# Mutations in a nanobody designed against EngB

A tryptophan on one helix of EngB, a probable GTP-binding protein from Cytophaga hutchinsonii, marked the largely helical site addressed by this 120-residue nanobody. All structures and effects on binding came from computational prediction, and none was measured.

Target sequence: MKMNAKFISSYDDYQKCPEITKPEYAFIGRSNVGKSSLINSLTGVKNLAMTSSKPGKTQLINLFTIEETWILADLPGYGFAKASQSSRIKWGRMVHDYLKNRTNLTTVFLLVDSRHEPMKSDLEQITWLASNGIPFSLIFTKIDKQSLTQTNKILASWTKVLSENWEELPKMFLTSSESGKGTEELLTYIDEINKQIAN

Starting nanobody: QVQLQESGGGLVQAGGSLRLSCAASGSILFIKEMGWYRQAPGKEREFVAGIDSFLSTYYADSVKGRFTISRDNDTVYLQMNSLKPEDTAVYYCAAERLRMRGRPSLKIYWGQGTQVTVSS

In silico complex, binder last:
């Protein structure tokens, strides 16, 4: 089902973002995790989020209105193998300042590639989000690229790693942008939160 | 458990420089921040400098402009320039590790400390 999704603009600083009262959901992940493909699959809008083919290029915070009821924030990717120290610092300031200070931010979706064991950069983001009291859920991408058995092994590995420090694990979604699997569950979750906020 | 191995302390004259290093090992997943604290005789342990995994840095007012913290993977460094006698202390490496039990909490792990003595 195609949603009514409209681009607002791009920003390099949270202070430039417009003041919005609608609930806002941020999407973050390593570069090439499939974030743009997931956003396009989720909204049913072709090319809503542009796929970057070159890491390290200027990336911005992109805001979209969805169904005139909530905001999707598409954040720049992290974890480039060849990124300079200054690029990593600039990324952190832009993204982490947004996440800490965006008043209508409702939750963060952290995308992780279902084909990999927990990566250090992803665990660093999880640590940062949790230690700052920022609500988040995990979205496992690209589950169509491997067997159900292999997906379950990766989930078990994530569970083992997180359980050493988490009493209650973060919510996890299994998704494929190619098949659309998991997108309805994710939208239902967003809708449930939006209804709770409207009360 | 997190293990922290410090090095680089010593005796230096006022105006001199020293570089401390600290390597973290063991259960290093979920470390939020690493840094340095110091404790002078008869005083409480105080924060000096910290750096997180995203290279954001934090400094006590008393050392800003003179000390620089940096990080390479799980090793942190403290470059101490323009040292003053009041910088004399035992310097402790610290690592803050996240634990989620309903809400976030941080457990601090300490190194054994390294003596820095600044003579006048």
């Amino acid at each position: 089902m195609k949603m009514n999704a409209k681009f607002i603009s791009s920003y390099d600083d949270y202070q430039k973002c417009p003041e919005i009262t609608k609930p806002e959901y941020a999407f973050i992940g390593r570069s090439n995790v499939g974030k743009s493909s997931l956003i396009n699959s989720l909204t049913g809008v072709k090319n809503l989020a542009m796929t970057s083919s070159k890491p390290g290029k200027t990336q911005l915070i992109n805001l979209f209105t969805i169904e005139e009821t909530w905001i999707l924030a598409d954040l720049p990717g992290y974890g480039f193998a060849k990124a300079s120290q200054s690029s990593r610092i600039k990324w952190g300031r832009m993204v982490h300042d947004y996440l800490k200070n965006r008043t209508n931010l409702t939750t963060v979706f952290l995308l992780v590639d279902s084909r990999h064991e927990p990566m250090k950069s992803d665990l660093e983001q999880i640590t940062w989000l949790a230690s700052n009291g920022i609500p988040f859920s995990l979205i496992f991408t690209k589950i169509d690229k491997q067997s159900l058995t292999q997906t379950n092994k990766i989930l078990a590995s994530w569970t083992k790693v997180l359980s050493e420090n988490w009493e209650e694990l973060p919510k996890m979604f299994l998704t494929s942008s190619e098949s659309g699997k998991g997108t309805e569950e994710l939208l239902t979750y967003i809708d449930e939160i939006n209804k709770q906020i409207a009360n | 458990q997190v293990q922290l191995q410090e090095s680089g302390g010593g005796l230096v004259q006022a105006g001199g420089s020293l570089r401390l290093s600290c390597a973290a090992s063991g259960s290093i997943l979920f470390i939020k921040e690493m840094g340095w604290y110091r404790q002078a005789p008869g005083k409480e342990r105080e924060f000096v400098a910290g750096i997180d995994s995203f290279l954001s840095t934090y400094y006590a007012d008393s050392v800003k402009g003179r000390f620089t913290i940096s990080r390479d993977n799980d090793t942190v460094y403290l470059q101490m320039n323009s040292l003053k006698p009041e910088d004399t202390a035992v310097y402790y490496c610290a690592a803050e590790r996240l634990r989620m039990r309903g809400r976030p909490s941080l457990k601090i792990y300490w190194g054994q400390g390294t003596q820095v003595t600044v003579s006048s």

Numbering is sequential along each chain and follows no antibody scheme. In the starting model, the binder's Phe54 (CDR2) lay against that tryptophan, Trp128. CDR1 covered the surface around target Leu123, CDR3 ran alongside target Asn165 to Glu167, and framework Asp74 formed a salt bridge with target Lys120. Each design was made from the current lead, initially this nanobody.

## S53F, L55G, R97K and G102R

The predicted outcome of S53F, L55G, R97K and G102R for target engagement was a loss. In CDR2, Phe53 still met target Glu124, but Gly55 gave up most of leucine's contact with target Gln85 and Ile89. In CDR3, Lys97 lost the hydrogen bond to target Asn165, while Arg102, like glycine, only grazed target Glu167. Either loss could have contributed.

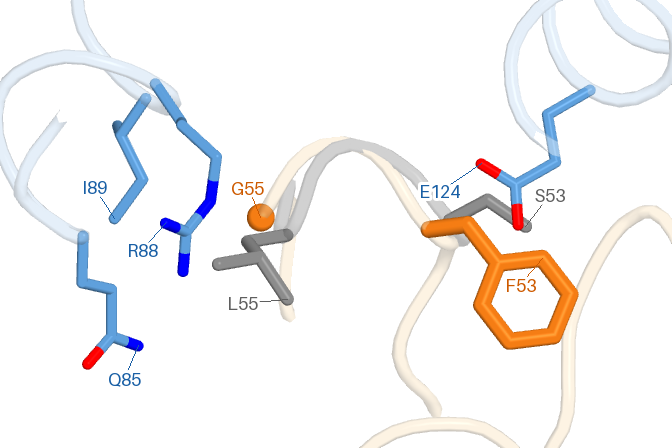
L55G and S53F near target Gln85, Arg88, Ile89 and Glu124, with old side chains gray, new ones orange and target residues blue. In every panel, a dashed line is a polar contact in that particular model; the text goes by what most predictions agree on, which may be fewer bonds.

## F54W and L98I

Computed affinity following F54W and L98I turned out lower. Trp54 kept phenylalanine's target partners (Trp91, His96, Glu124, Gln125 and Trp128), reached Tyr78 and hydrogen-bonded to the Glu124 backbone. The binder's Ser53 also gained a backbone hydrogen bond to target Arg88. In CDR3, however, Ile98 exchanged target Thr127 for Ala130 and lost its backbone hydrogen bond to Asn165, which may have outweighed those gains.

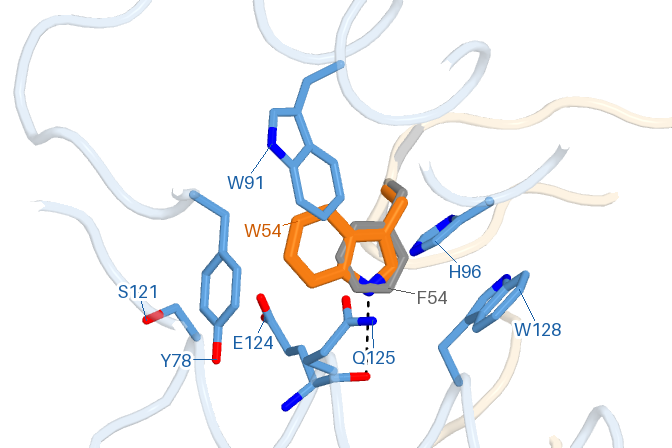
F54W among target Tyr78, Trp91, His96, Glu124, Gln125 and Trp128.

## S53A

When S53A was introduced, predicted binding improved, and this design became the current lead. Alanine rested against target Glu124 just as serine had, so the contacts did not explain the gain. The serine hydroxyl was apparently dispensable.

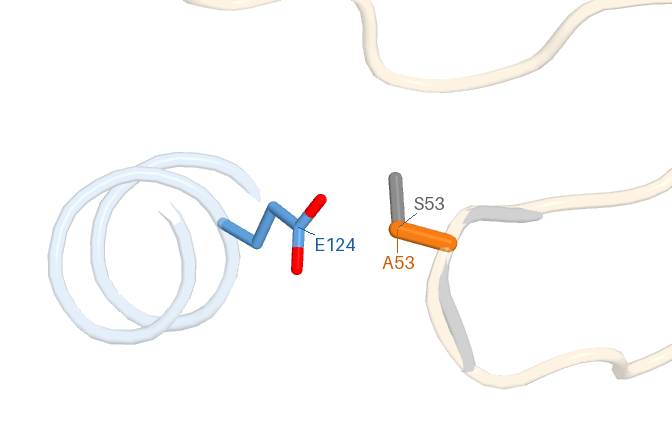
S53A beside target Glu124.

## K32T and M100Y

With K32T and M100Y in place, the binder was predicted to underperform the current lead by a wide margin. In CDR1, Lys32 had leaned on target Ser131, whereas the shorter threonine only brushed Ser131 and Thr127. In CDR3, Tyr100 preserved methionine's contacts with target Ala130 and Trp166 and its backbone pairing with Asn165 and Glu167. The binder's Phe30 additionally reached target Thr127. These modest changes did not account for so large a loss.

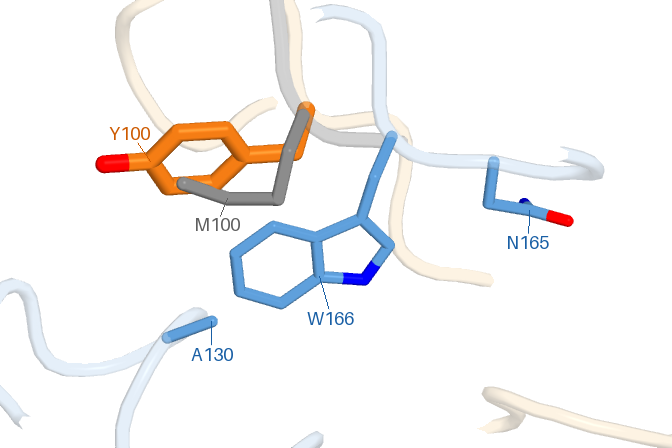
M100Y near target Ala130, Asn165 and Trp166.

## F54L

The binder was modified through F54L, and its modelled affinity fell sharply. Leucine retained target His96 and Trp128 but lost Trp91, Glu124 and Gln125. Framework Arg71 also came close to the like-charged target Lys120. This isolated mutation suggested that a broad, flat ring filled the pocket better than a smaller, branched side chain.

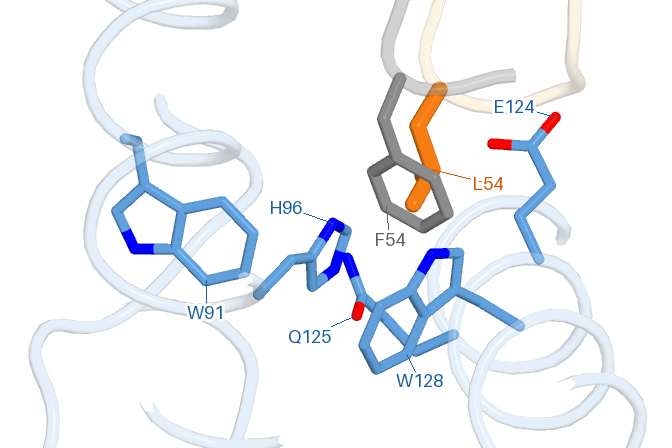
F54L among target Trp91, His96, Glu124, Gln125 and Trp128.

## F54Y and R97Y

With F54Y and R97Y, predicted binding came out weaker than for the current lead. Tyr54 kept most of phenylalanine's partners but replaced packing against target Gln125 with hydrogen bonding. Tyr97 maintained arginine's hydrogen bond to target Asn165 and also lay against it. Burying a hydroxyl can cost more than its hydrogen bonds return, although the effects of the two tyrosines could not be separated.

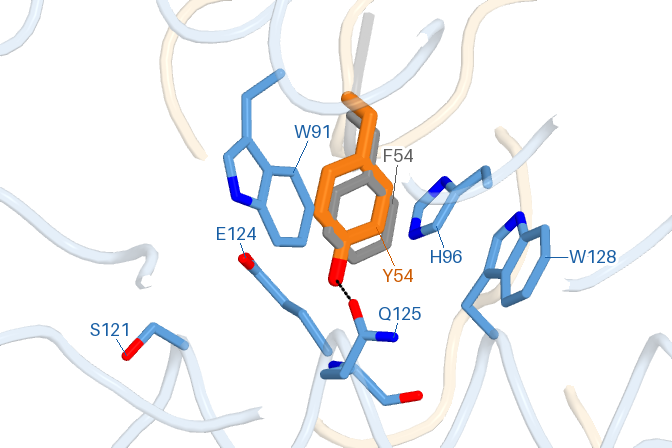
F54Y among target Trp91, His96, Glu124, Gln125 and Trp128.

## G102Y

The computed result of G102Y was a loss of target engagement. Gly102 had skimmed target Glu167, whereas tyrosine found no lasting partner, and the binder's Pro104 lost its packing against target Ala130. Glycine may have allowed a CDR3 conformation that was less accessible to other residues.

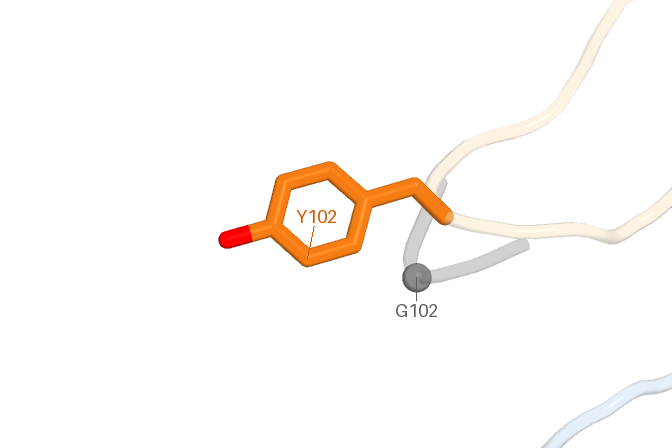
G102Y, with no target residue close enough to be drawn.

## L55F

Predicted affinity following L55F was essentially unchanged, and the mutation was not carried forward. Phe55 kept leucine's contacts with target Gln85 and Ile89 and added Arg88, while the binder's Pro104 lost its hold on target Ala130. The position appeared to have room for a ring.

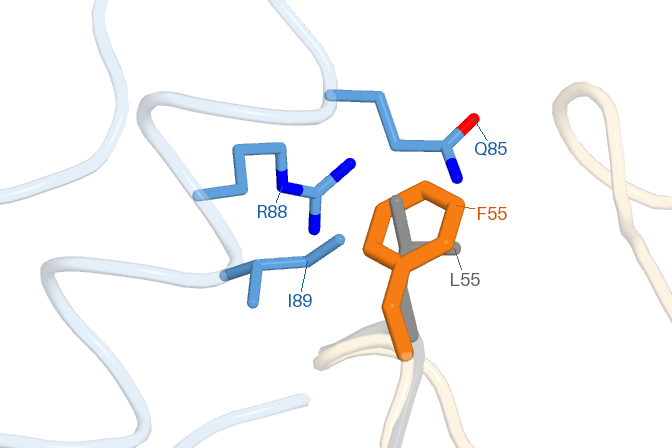
L55F near target Gln85, Arg88 and Ile89.

## A53S, L55G, R97Q and G102R

When A53S, L55G, R97Q and G102R entered the current lead, modelled binding declined steeply. Ser53 still met target Glu124 but reversed the earlier favorable mutation. Gly55 lost target Gln85 and Ile89, Gln97 lost the hydrogen bond to target Asn165, and Arg102 had no stable partner. The binder's Phe54 also parted from target Trp91. A new salt bridge from binder Arg101 to target Glu167 evidently did not compensate.

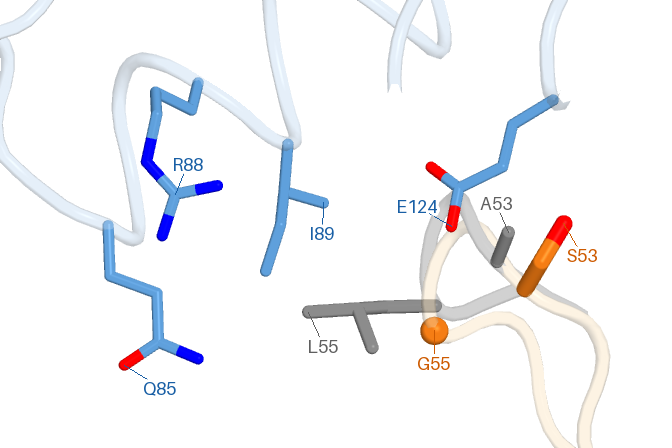
L55G and A53S near target Gln85, Arg88, Ile89 and Glu124.

## L98H and P104W

Carrying L98H and P104W, the binder was predicted to fall far short of the current lead. Leu98 had lain against target Thr127 and Ser131, with a backbone hydrogen bond to Asn165, and Pro104 had touched target Ala130. The variant could not be placed reliably, leaving its contacts unknown. A polar ring at 98 or a bulky replacement for proline might have disturbed CDR3.

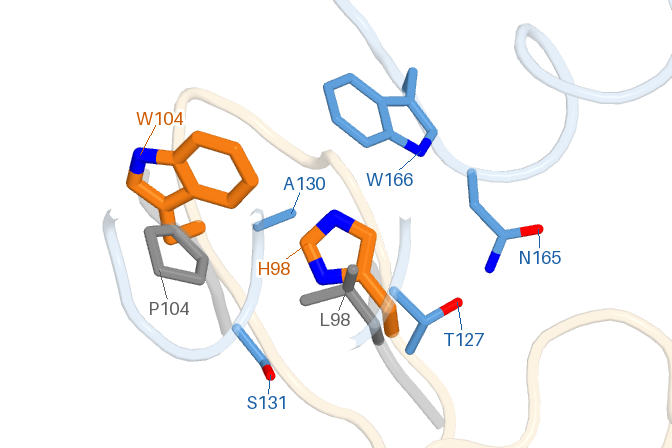
L98H and P104W laid onto the earlier design's pose, near target Thr127, Ala130, Ser131, Asn165 and Trp166.

## L55F and L98V

After modification through L55F and L98V, the binder's computed affinity fell. Val98 kept target Thr127 but lost Ser131 and the backbone hydrogen bond to Asn165. Phe55 held target Ile89 without Gln85, and the binder's Phe54 lost target Trp91. Because L55F alone had been neutral, the likelier cause was valine, which is shorter than leucine and branches closer to the backbone.

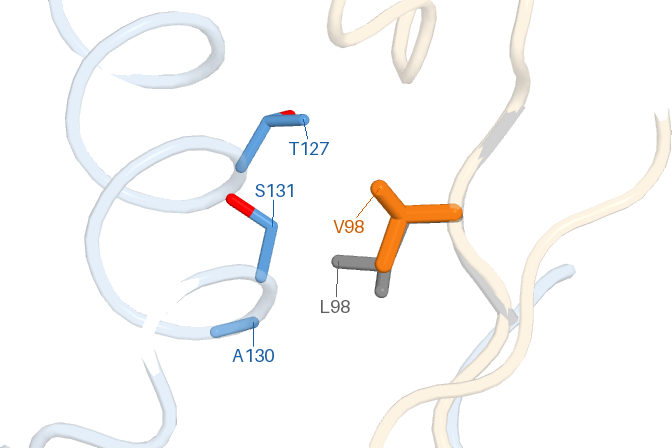
L98V near target Thr127, Ala130 and Ser131.

## L29M and M100H

With L29M and M100H, modelled binding came out much weaker than for the current lead. In CDR1, Met29 kept target Leu123 and added Val161. His100 retained the backbone pairing and the contact with target Trp166 but lost Ala130. Histidine may have suited this nonpolar patch less well than flexible methionine, though neither mutation was tested alone.

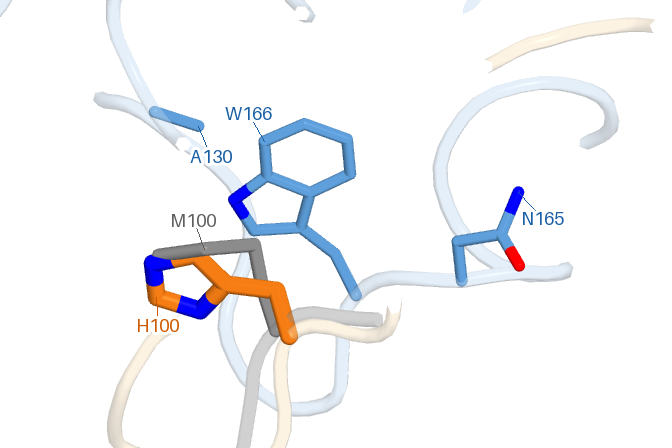
M100H near target Ala130, Asn165 and Trp166.

## D52G and L98A

The predicted outcome of D52G and L98A was a large loss of engagement. No dependable binding pose emerged. Asp52 in CDR2 had made no persistent target contact, whereas alanine removed most of the side chain that had met target Thr127 and Ser131. That truncation was a plausible cause, but glycine could also have loosened CDR2.

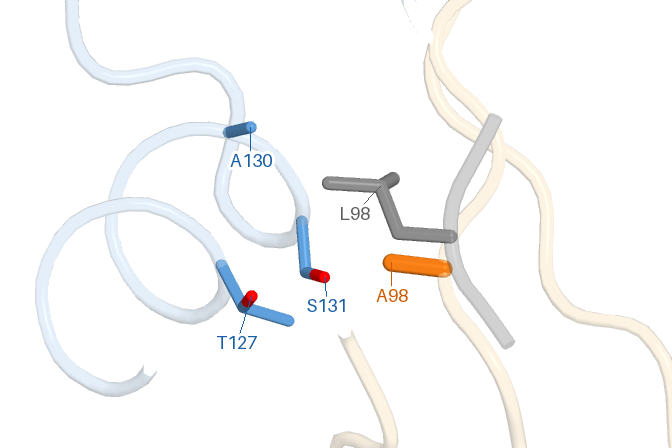
L98A with target Thr127, Ala130 and Ser131.

## L29N and L55P

Computed affinity following L29N and L55P turned out higher, and both mutations joined S53A in the current lead. Asn29 lay against target Leu123 as leucine had. Pro55 kept target Ile89 but not Gln85, and the binder's Phe54 lost target Trp91. The contacts did not explain the improvement; proline might have stiffened CDR2, or asparagine might have better suited partial exposure to water.

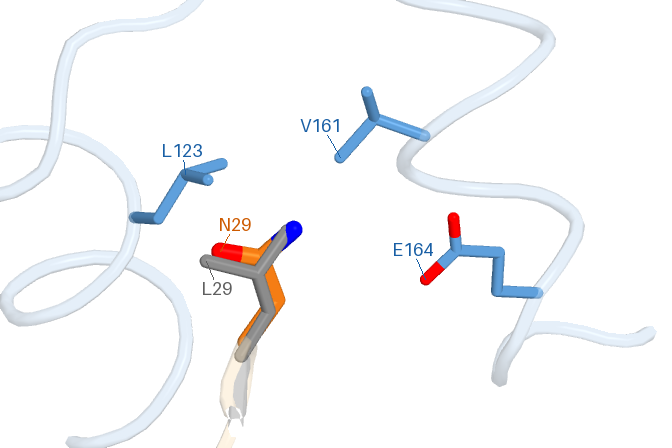
L29N near target Leu123, Val161 and Glu164.

## P55F, R97Q, R103G and L106V

When P55F, R97Q, R103G and L106V were introduced, predicted binding improved, making this design the current lead. Phe55 kept target Ile89 and regained Gln85. Gln97 scarcely reached target Asn165, giving up arginine's hydrogen bond there and the salt bridge it had made to target Glu164 in the preceding lead. CDR3 positions 103 and 106 had no stable target contact before or after. Broader packing at 55 may have helped, but no mutation could be credited individually.

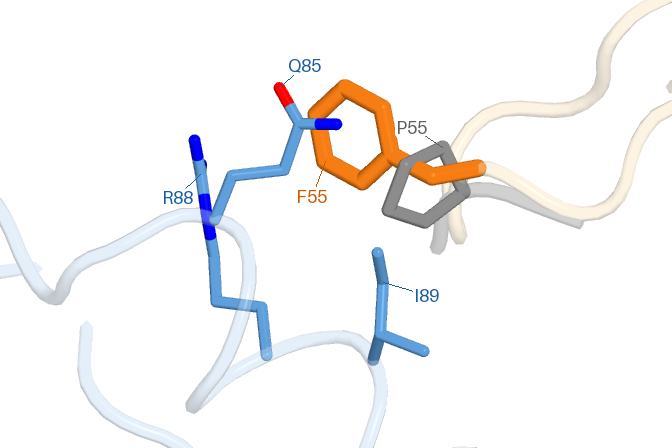
P55F near target Gln85, Arg88 and Ile89.

## F30Y, L98F, G102S and P104R

With F30Y, L98F, G102S and P104R in place, the binder was predicted to trail the current lead by far. Tyr30 stayed against target Asn165 and Trp166 but traded hydrophobic contact with Leu123, Val161 and Leu162 for a hydrogen bond to the Val161 backbone. Phe98 kept its backbone hydrogen bond while shifting from target Thr127 to Ala130 and Ser131. Ser102 had no lasting contact, and Arg104, like proline, only grazed the target.

The binder's Met100 lost target Ala130 and its backbone pairing with Asn165 and Glu167, although it made other contacts with Asn165, and binder Arg101 hydrogen-bonded to the target's Ser163 backbone. Disruption of both CDR1 packing and CDR3 pairing probably contributed to the loss.

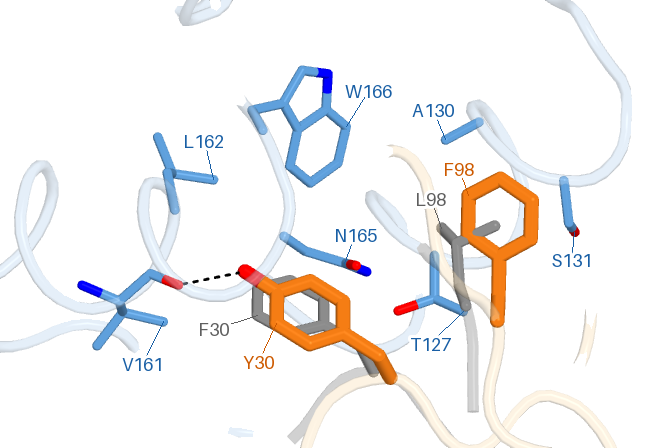
F30Y and L98F near target Thr127, Ala130, Ser131, Val161, Leu162, Asn165 and Trp166.

## L29N, S53A, L55F, R97Q, R103G and L106V combined

The best design carried these six mutations relative to the start. Its predicted binding was far better than that of the starting nanobody, and its interface was modelled with confidence.

Final sequence: QVQLQESGGGLVQAGGSLRLSCAASGSINFIKEMGWYRQAPGKEREFVAGIDAFFSTYYADSVKGRFTISRDNDTVYLQMNSLKPEDTAVYYCAAEQLRMRGGPSVKIYWGQGTQVTVSS

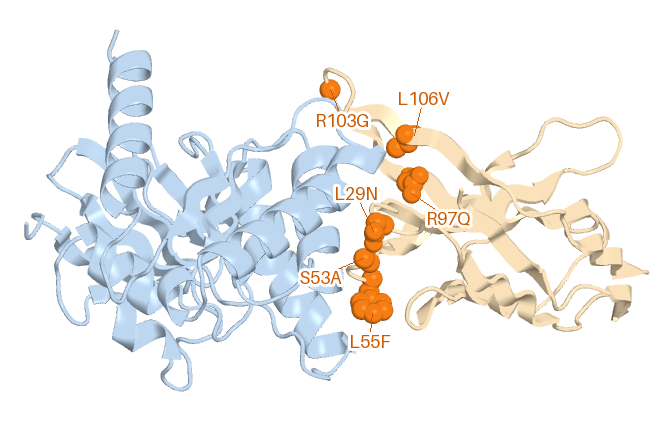
The final complex, with the target pale blue, the binder pale orange and side chains that differ from the start as orange spheres.

The predictions favored a binder built around Phe30, Phe54, Leu98 and Met100. Phe30 covered the target's hydrophobic patch at Leu123, Val161 and Leu162, and Phe54 supplied a nonpolar ring against target His96 and Trp128. In CDR3, aliphatic Leu98 and Met100 met target Thr127, Ala130 and Trp166 while their backbones hydrogen-bonded in the Asn165 to Glu167 stretch. Every design that replaced one of these four fared worse, although only F54L was tested alone. Binder Lys32 remained against target Ser131, and Asp74 kept its salt bridge to target Lys120.

Around this core, the predictions favored alanine over serine at binder position 53, glycine at 102, and a nonpolar residue at 55 that reached target Ile89. Positions 29 and 97 accepted neutral amides. The results argued against glycine at 55, against shrinking Phe54, and against exchanging the core side chains for bulkier or more polar ones, even when new hydrogen bonds formed.